# Side-chain replacements in a nanobody against a Synechococcus protein

The target was a nucleotidyltransferase domain-containing protein from Synechococcus, possibly just one domain of it.

Target sequence: MSQDIAYKKSNKITPWAVTEAKIAQVLERLLLDGSSAKIIIFGSAVRGELQFANDLDLMVIEKNISNRYQEIIRLRKLLSDVLIPIDLVVTTEESFSERSLIPGTIEYQAALQGRVLYEAS

Starting nanobody, numbered sequentially along the chain: EVQLVESGGGLVQAGGSLRLSCVASGISKKLDVMAWYRQPPGNERDWVATIMPTLILYADSVKGRFTVSRDNAKNTLYLQMNSLEPEDTATYYCWDAPRRIWGQGTLVTVSS

In silico complex, binder last:
Amino acid sequence: MSQDIAYKKSNKITPWAVTEAKIAQVLERLLLDGSSAKIIIFGSAVRGELQFANDLDLMVIEKNISNRYQEIIRLRKLLSDVLIPIDLVVTTEESFSERSLIPGTIEYQAALQGRVLYEAS
Amino acid sequence: EVQLVESGGGLVQAGGSLRLSCVASGISKKLDVMAWYRQPPGNERDWVATIMPTLILYADSVKGRFTVSRDNAKNTLYLQMNSLEPEDTATYYCWDAPRRIWGQGTLVTVSS
């Protein structure tokens, strides 16, 4: 009995693995949306091999946010068809500039260990 | 106004190399997030590579063979394509992501 079903998995990448193509797709969606002043990825995707990371830690920094909770929902919907688990953090330029100097905050971690994908001039 | 003009396309034998250029005019600031896409004949436009301030990302199909670089003094984005395959045949487009501007494209044909 042949087990040739495995040939569909020869690339060894799950549909939701963090890949460079999916990171580029996330970036494109956020830039077309136009609300992002700065975009940072951090966490395990930055420390290890992207193709085997299981989630994407993503910080979106905006100039102004009227309701942070509503903005998180909006951005999750914007990114919903990108097939990766996204740990999304949304904050403002002001909050980021203050909190990125405070050890123990998520902003400090992103500033210290993250990769900047985009920063508006 | 900002315009992107690609050049360097042409006919090349499999295994060969080409260097594409994308010159940006009307930009008063250095290039930021830019990308290369390609559209094979009769197919959808596919992502090739994206250059960011601190990172360059490549499609799996071109990784190791293609290299993106830029010369900020000339406002020029480059795509060095080595070990070309017939499947690389496409019109290649430069993309300025924040301004949502495409170039006109340059045709690359790789013959076997």

All structures and binding outcomes described here came from computational prediction, and none was measured.

## L to R at position 57

Replacing L with R at position 57, in the nanobody's CDR2, was predicted to impair binding. L57 had rested against E20, I23 and A24 on a target helix, whereas the variant could not be placed with confidence. A long, charged side chain probably suited this largely nonpolar patch poorly. The starting design remained the incumbent, the best design so far.

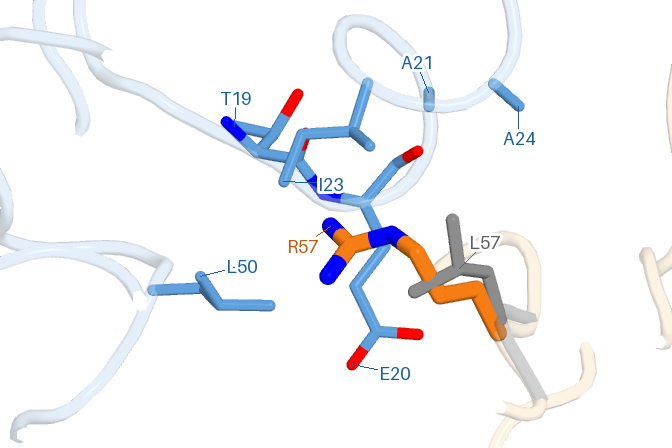
L to R at position 57, laid onto the earlier design's pose near target E20, I23 and A24, with the old side chain gray, the new one orange and target residues blue. Here and below, any dashes link polar atoms that lie close in one sampled model; the description keeps to bonds found in a majority of the models.

## D to V at position 32

The replacement of D with V at position 32, in CDR1, was predicted to be neutral. D32 had only grazed the target's Y118 and E119, while V32 packed against Y118. Trading a carboxylate for a nonpolar contact brought no clear advantage, and the incumbent kept D32.

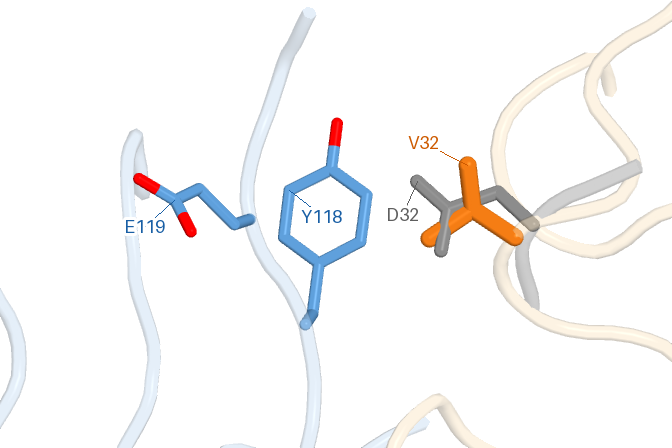
D to V at position 32, beside target Y118 and E119.

## K to N at position 29

Changing K to N at position 29, also in CDR1, was predicted to leave binding essentially unchanged. K29 had lain against the target's C-terminal S121, and the shorter N29 made no lasting contact. That peripheral contact apparently mattered little. The incumbent stood.

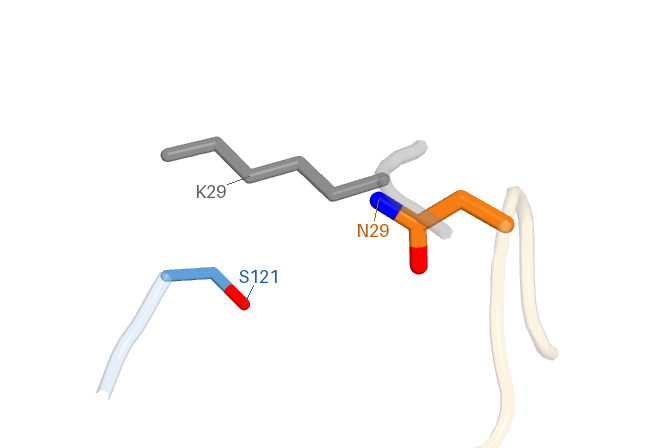
K to N at position 29, near target S121.

## I to L at position 56

The variant with I to L at position 56, in CDR2, was predicted to destabilize the complex. I56 had scarcely reached the target's E20, so losing that contact hardly explained why the variant had no reliable binding pose. The incumbent retained I56.

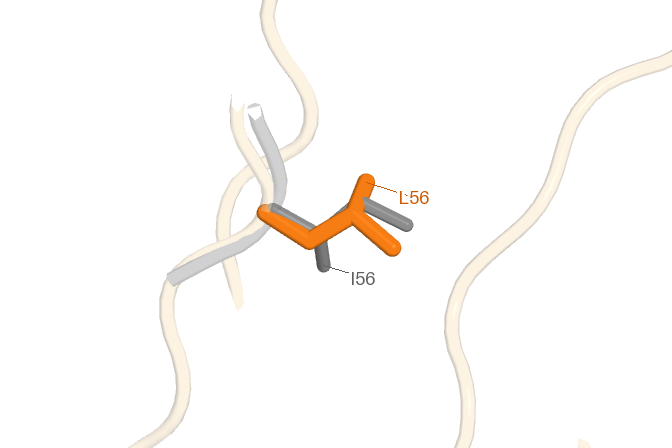
I to L at position 56, with no target residue close enough to be drawn.

## Y to R at position 58

Replacing Y with R at position 58, in CDR2, was predicted to be deleterious. Y58 had hydrogen-bonded to the target's E20 through its backbone, and with R58 the binding pose became uncertain. A positive charge near an acidic residue might look attractive, but the original bond belonged to the main chain, and nothing showed that a salt bridge would form. The incumbent was unchanged.

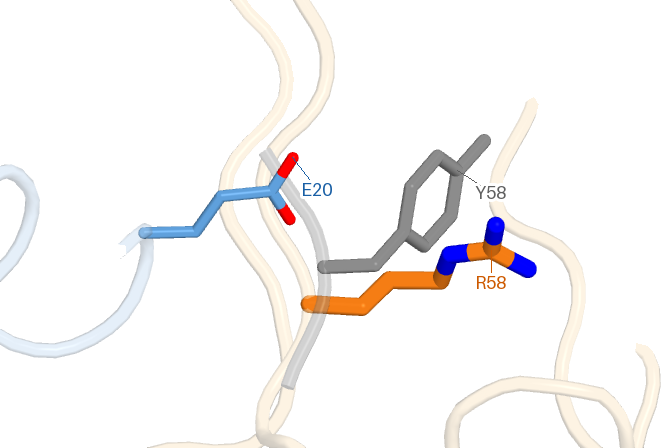
Y to R at position 58, near target E20.

## A to P at position 97

The replacement of A with P at position 97, in CDR3, was predicted to improve binding greatly. A97 had just brushed the target's L31, whereas P97 packed against both E28 and L31 on the helix. The ring supplied more nonpolar surface and, by restricting the backbone, may also have held CDR3 in a suitable shape. This variant became the incumbent.

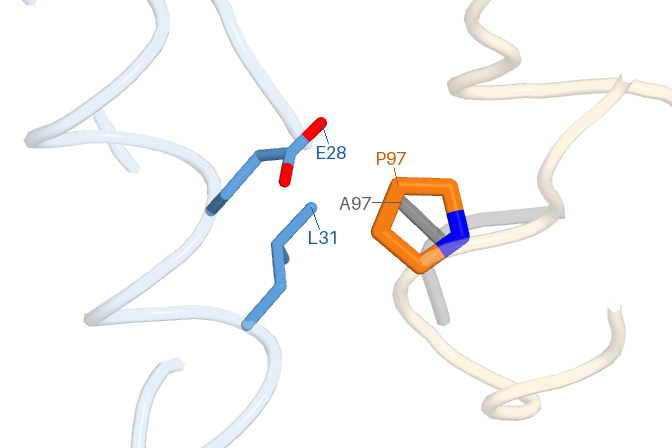
A to P at position 97, beside target E28 and L31.

## Y to L at position 58

Changing Y to L at position 58 was predicted to impair binding. The backbone hydrogen bond to the target's E20 survived, but the nanobody's P53 lost its packing against target L117. The aromatic ring may therefore have supported the arrangement of CDR2 in a way that an aliphatic side chain could not. Y58 stayed in the incumbent.

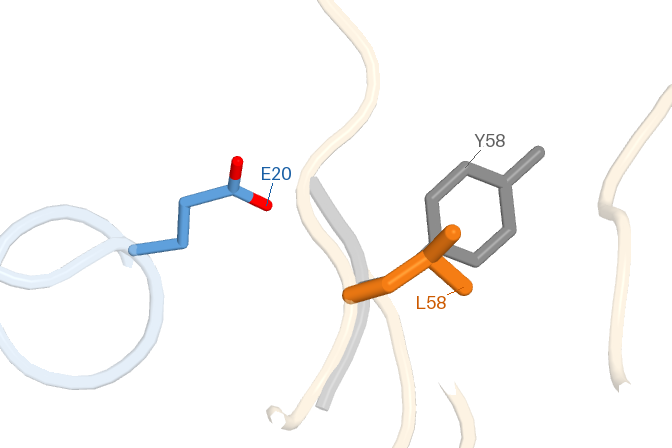
Y to L at position 58, near target E20.

## P to W at position 53

With P to W at position 53, in CDR2, the complex was predicted to be strongly destabilized. P53 had packed against L117 on a target strand, and the variant yielded no dependable pose. The bulky indole may have been too large for the site, and removing P also lifted a constraint on the loop. The replacement was discarded.

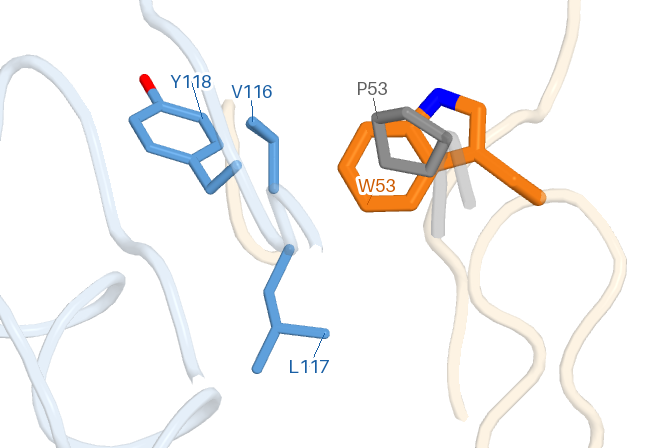
P to W at position 53, beside target V116, L117 and Y118.

## L to G at position 55

Replacing L with G at position 55, in CDR2, was predicted to be highly deleterious. L55 had lightly touched the target's I41 and L117, while G55 only skimmed R115. The nanobody's T54 gained a hydrogen bond to target R115 and packing against V116, but these did not compensate. Such faint original contacts hardly accounted for so large an effect, so added loop flexibility may have contributed. The incumbent kept L55.

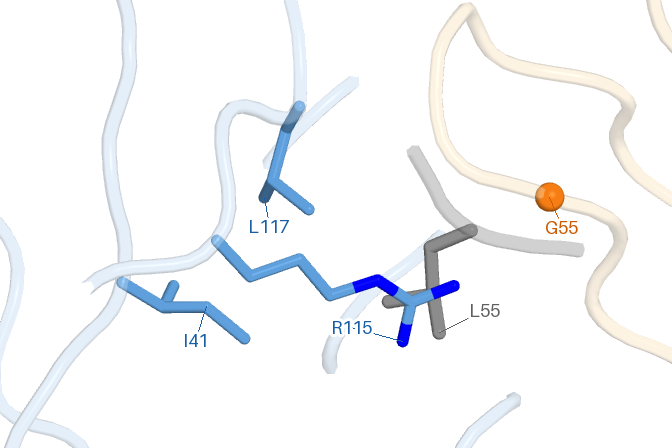
L to G at position 55, near target I41, R115 and L117.

## I to L at position 56, alongside P97

The I to L replacement at position 56, now made in the incumbent carrying P97, was again predicted to impair binding. Both side chains made only marginal contact with the target's E20, leaving the result unexplained by the interface. The beta-branched shape of I may have suited the loop better, and it was retained.

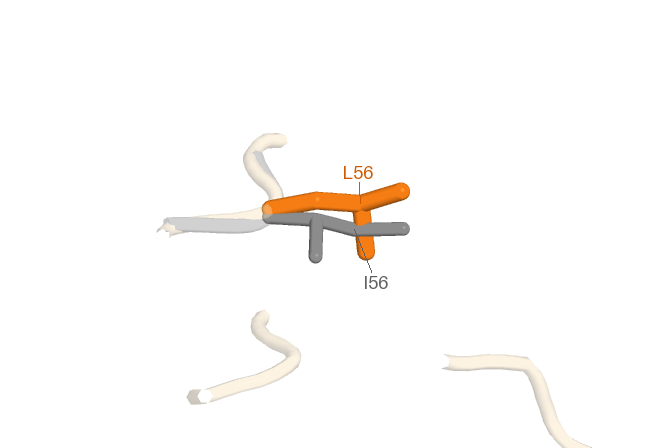
I to L at position 56 alongside P97, with no target residue near enough to be shown.

## Y to E at position 58

Changing Y to E at position 58 was predicted to destabilize the complex. As with L58, the backbone bond to the target's E20 persisted while the nanobody's P53 lost its packing on target L117. Positive, nonpolar and negative replacements had all fared worse, which pointed to loss of the Y side chain as the common cause, more than to charge repulsion. The incumbent stood.

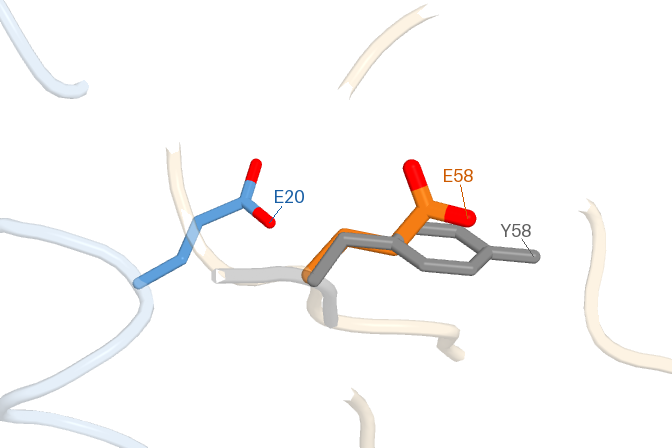
Y to E at position 58, near target E20.

## M to I at position 52

The replacement of M with I at position 52, in CDR2, was predicted to be deleterious. M52 had packed against the target's L27 and L117, but I52 kept only L117. The nanobody's L55 gained contact with target R115, while P53 lost its packing on L117. Branching close to the backbone may have pushed the loop into a poorer fit. The variant was set aside.

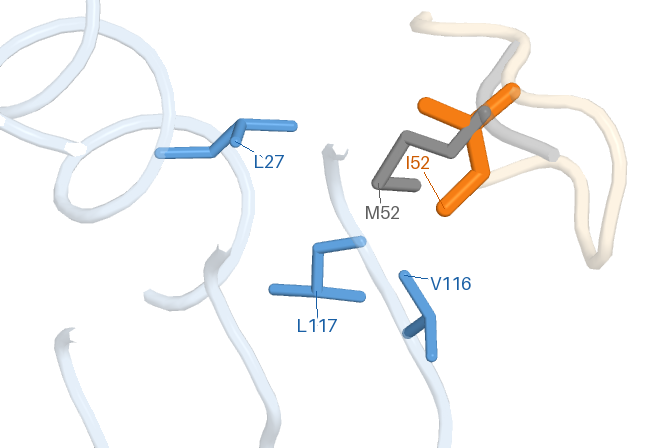
M to I at position 52, beside target L27, V116 and L117.

## L to G at position 57

Replacing L with G at position 57 was predicted to impair binding severely. The side chain that had covered the target's E20, I23 and A24 was gone, and no trustworthy pose emerged. Together with the R57 variant, this suggested that the helix needed a substantial nonpolar partner here. The incumbent retained L57.

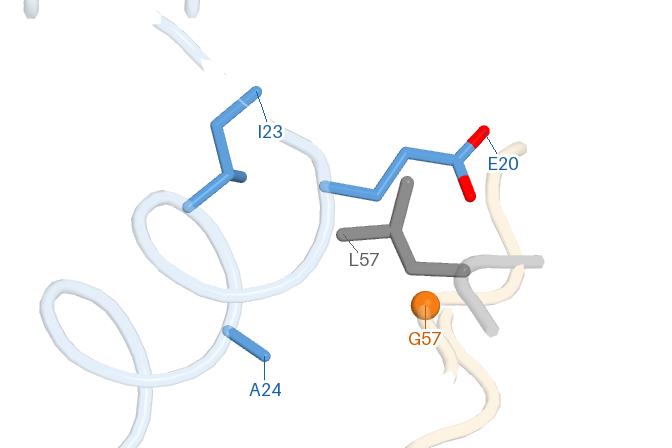
L to G at position 57, beside target E20, I23 and A24.

## M to A at position 52

The variant with M to A at position 52 was predicted to stabilize the complex. Like I52, A52 gave up the target's L27 and kept L117, so the lost L27 contact was unlikely to explain the I52 result alone. This time P53 held its packing, and the nanobody's L55 also settled against L117. A small methyl group plausibly let CDR2 sit more snugly than either M or I allowed. A52 joined P97 in the new incumbent.

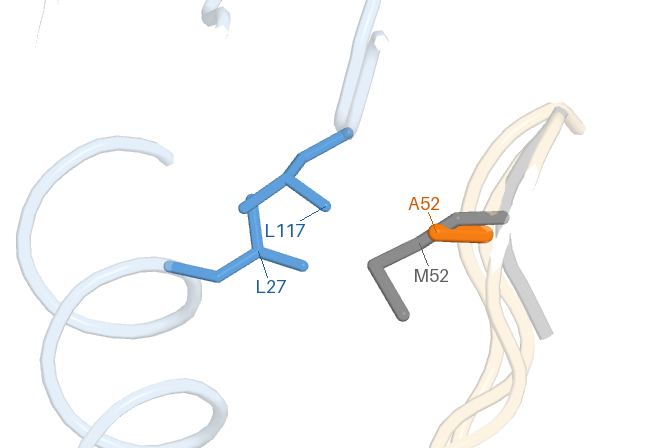
M to A at position 52, near target L27 and L117.

## P to V at position 97

Changing P to V at position 97 was predicted to impair binding. In the incumbent, P97 packed against the target's L31, and V97 reached both E28 and L31. The nanobody's D32 also gained packing on target Y118, but T54 lost its main-chain hydrogen bond with target V116. Since V offered nonpolar bulk too, the advantage of P over both A and V probably owed something to its backbone constraint. P97 was kept.

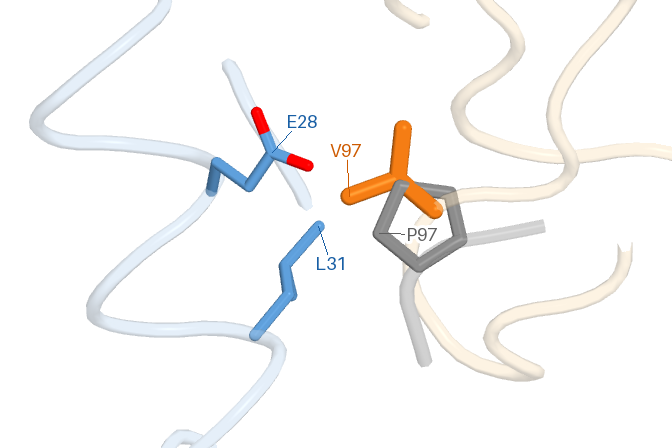
P to V at position 97, beside target E28 and L31.

## T to Q at position 54

Replacing T with Q at position 54, in CDR2, was predicted to be beneficial. T54 had hydrogen-bonded to the target's V116 backbone through both its main chain and its side chain, and had a backbone bond to R115. Q54 lost the R115 bond but preserved both links to V116 and packed against R115 and V116. The nanobody's D32 also gained packing on target Y118. The longer side chain seemed to cover more of the strand while still offering it a polar partner. This variant became the incumbent.

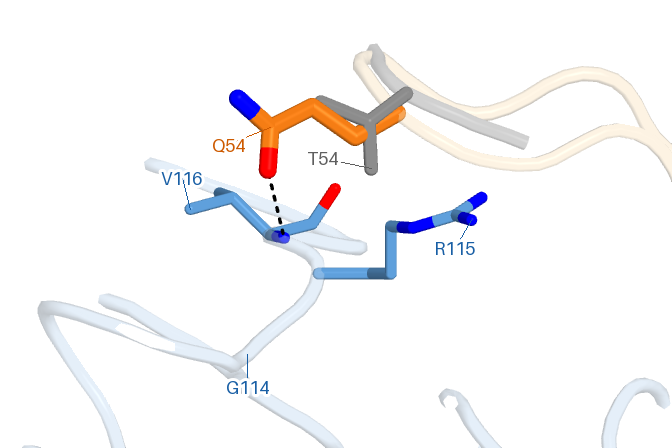
T to Q at position 54, beside target G114, R115 and V116.

## A to G at position 52

The replacement of A with G at position 52 was predicted to destabilize the complex markedly. A52 had packed against the target's L117, which G52 hardly reached. The nanobody's P53 and L55 gained packing on target V116 and I41, respectively, but in CDR3, W95 lost target L32 and P98 lost target Y118. Removing the methyl group may have loosened CDR2 and shifted the whole nanobody. Smaller was apparently better only as far as A, which the incumbent kept.

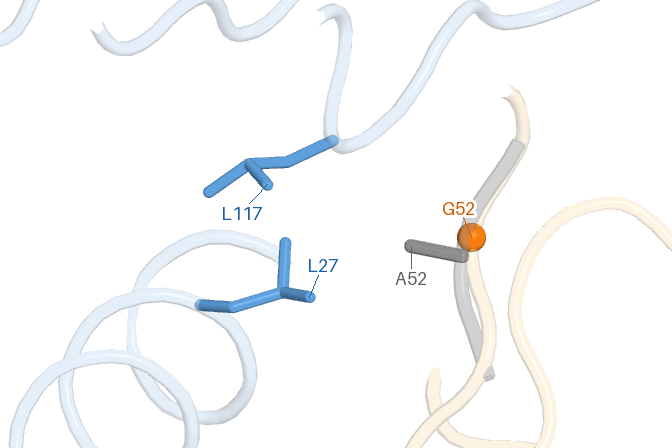
A to G at position 52, near target L27 and L117.

## The resulting design

The best design combined A to P at position 97, M to A at position 52 and T to Q at position 54. It was predicted to improve binding greatly over the starting nanobody, and its interface was modelled with confidence.

Final sequence: EVQLVESGGGLVQAGGSLRLSCVASGISKKLDVMAWYRQPPGNERDWVATIAPQLILYADSVKGRFTVSRDNAKNTLYLQMNSLEPEDTATYYCWDPPRRIWGQGTLVTVSS

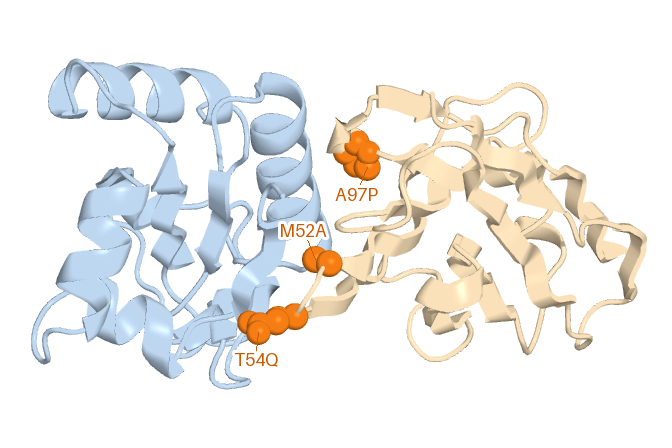
The whole final complex, with the target pale blue, the nanobody pale orange and the side chains that differ from the start shown as orange spheres.

## What this target wanted from a binder

Along the target's helical face, the predictions favored nonpolar cover. The nanobody's L57 lay on target E20, I23 and A24, and a rigid P97 lay on L31. Other contacts were never varied, so their importance remained untested. Among them, the nanobody's W47 covered target E20, A21 and A24, V33 and P98 bridged L31 and Y118, and W95 and R100 packed on L32. The target's acidic residues had polar partners: E20 met K63 and the backbone of Y58, while E28 met Y37 and W95.

At the target strand from R115 to Y118, the predictions favored a close-fitting CDR2. That meant a small methyl group at position 52, a compact P at 53 and a hydrophobic L at 55, all against target L117. Position 54 was best served by Q, which combined packing with hydrogen bonds to the target's V116 backbone. I56 and Y58 were preferred despite little side-chain contact, perhaps because they supported the loop, while the replacements at 29 and 32 made little difference.

The predictions argued against G at nanobody positions 52, 55 and 57, a bulky ring at 53, a positive charge at 57, beta-branched side chains at 52 and 97, and giving up I56 or Y58. Extra contacts did not reliably help, especially when they came at the expense of existing packing or the main-chain bond to target V116.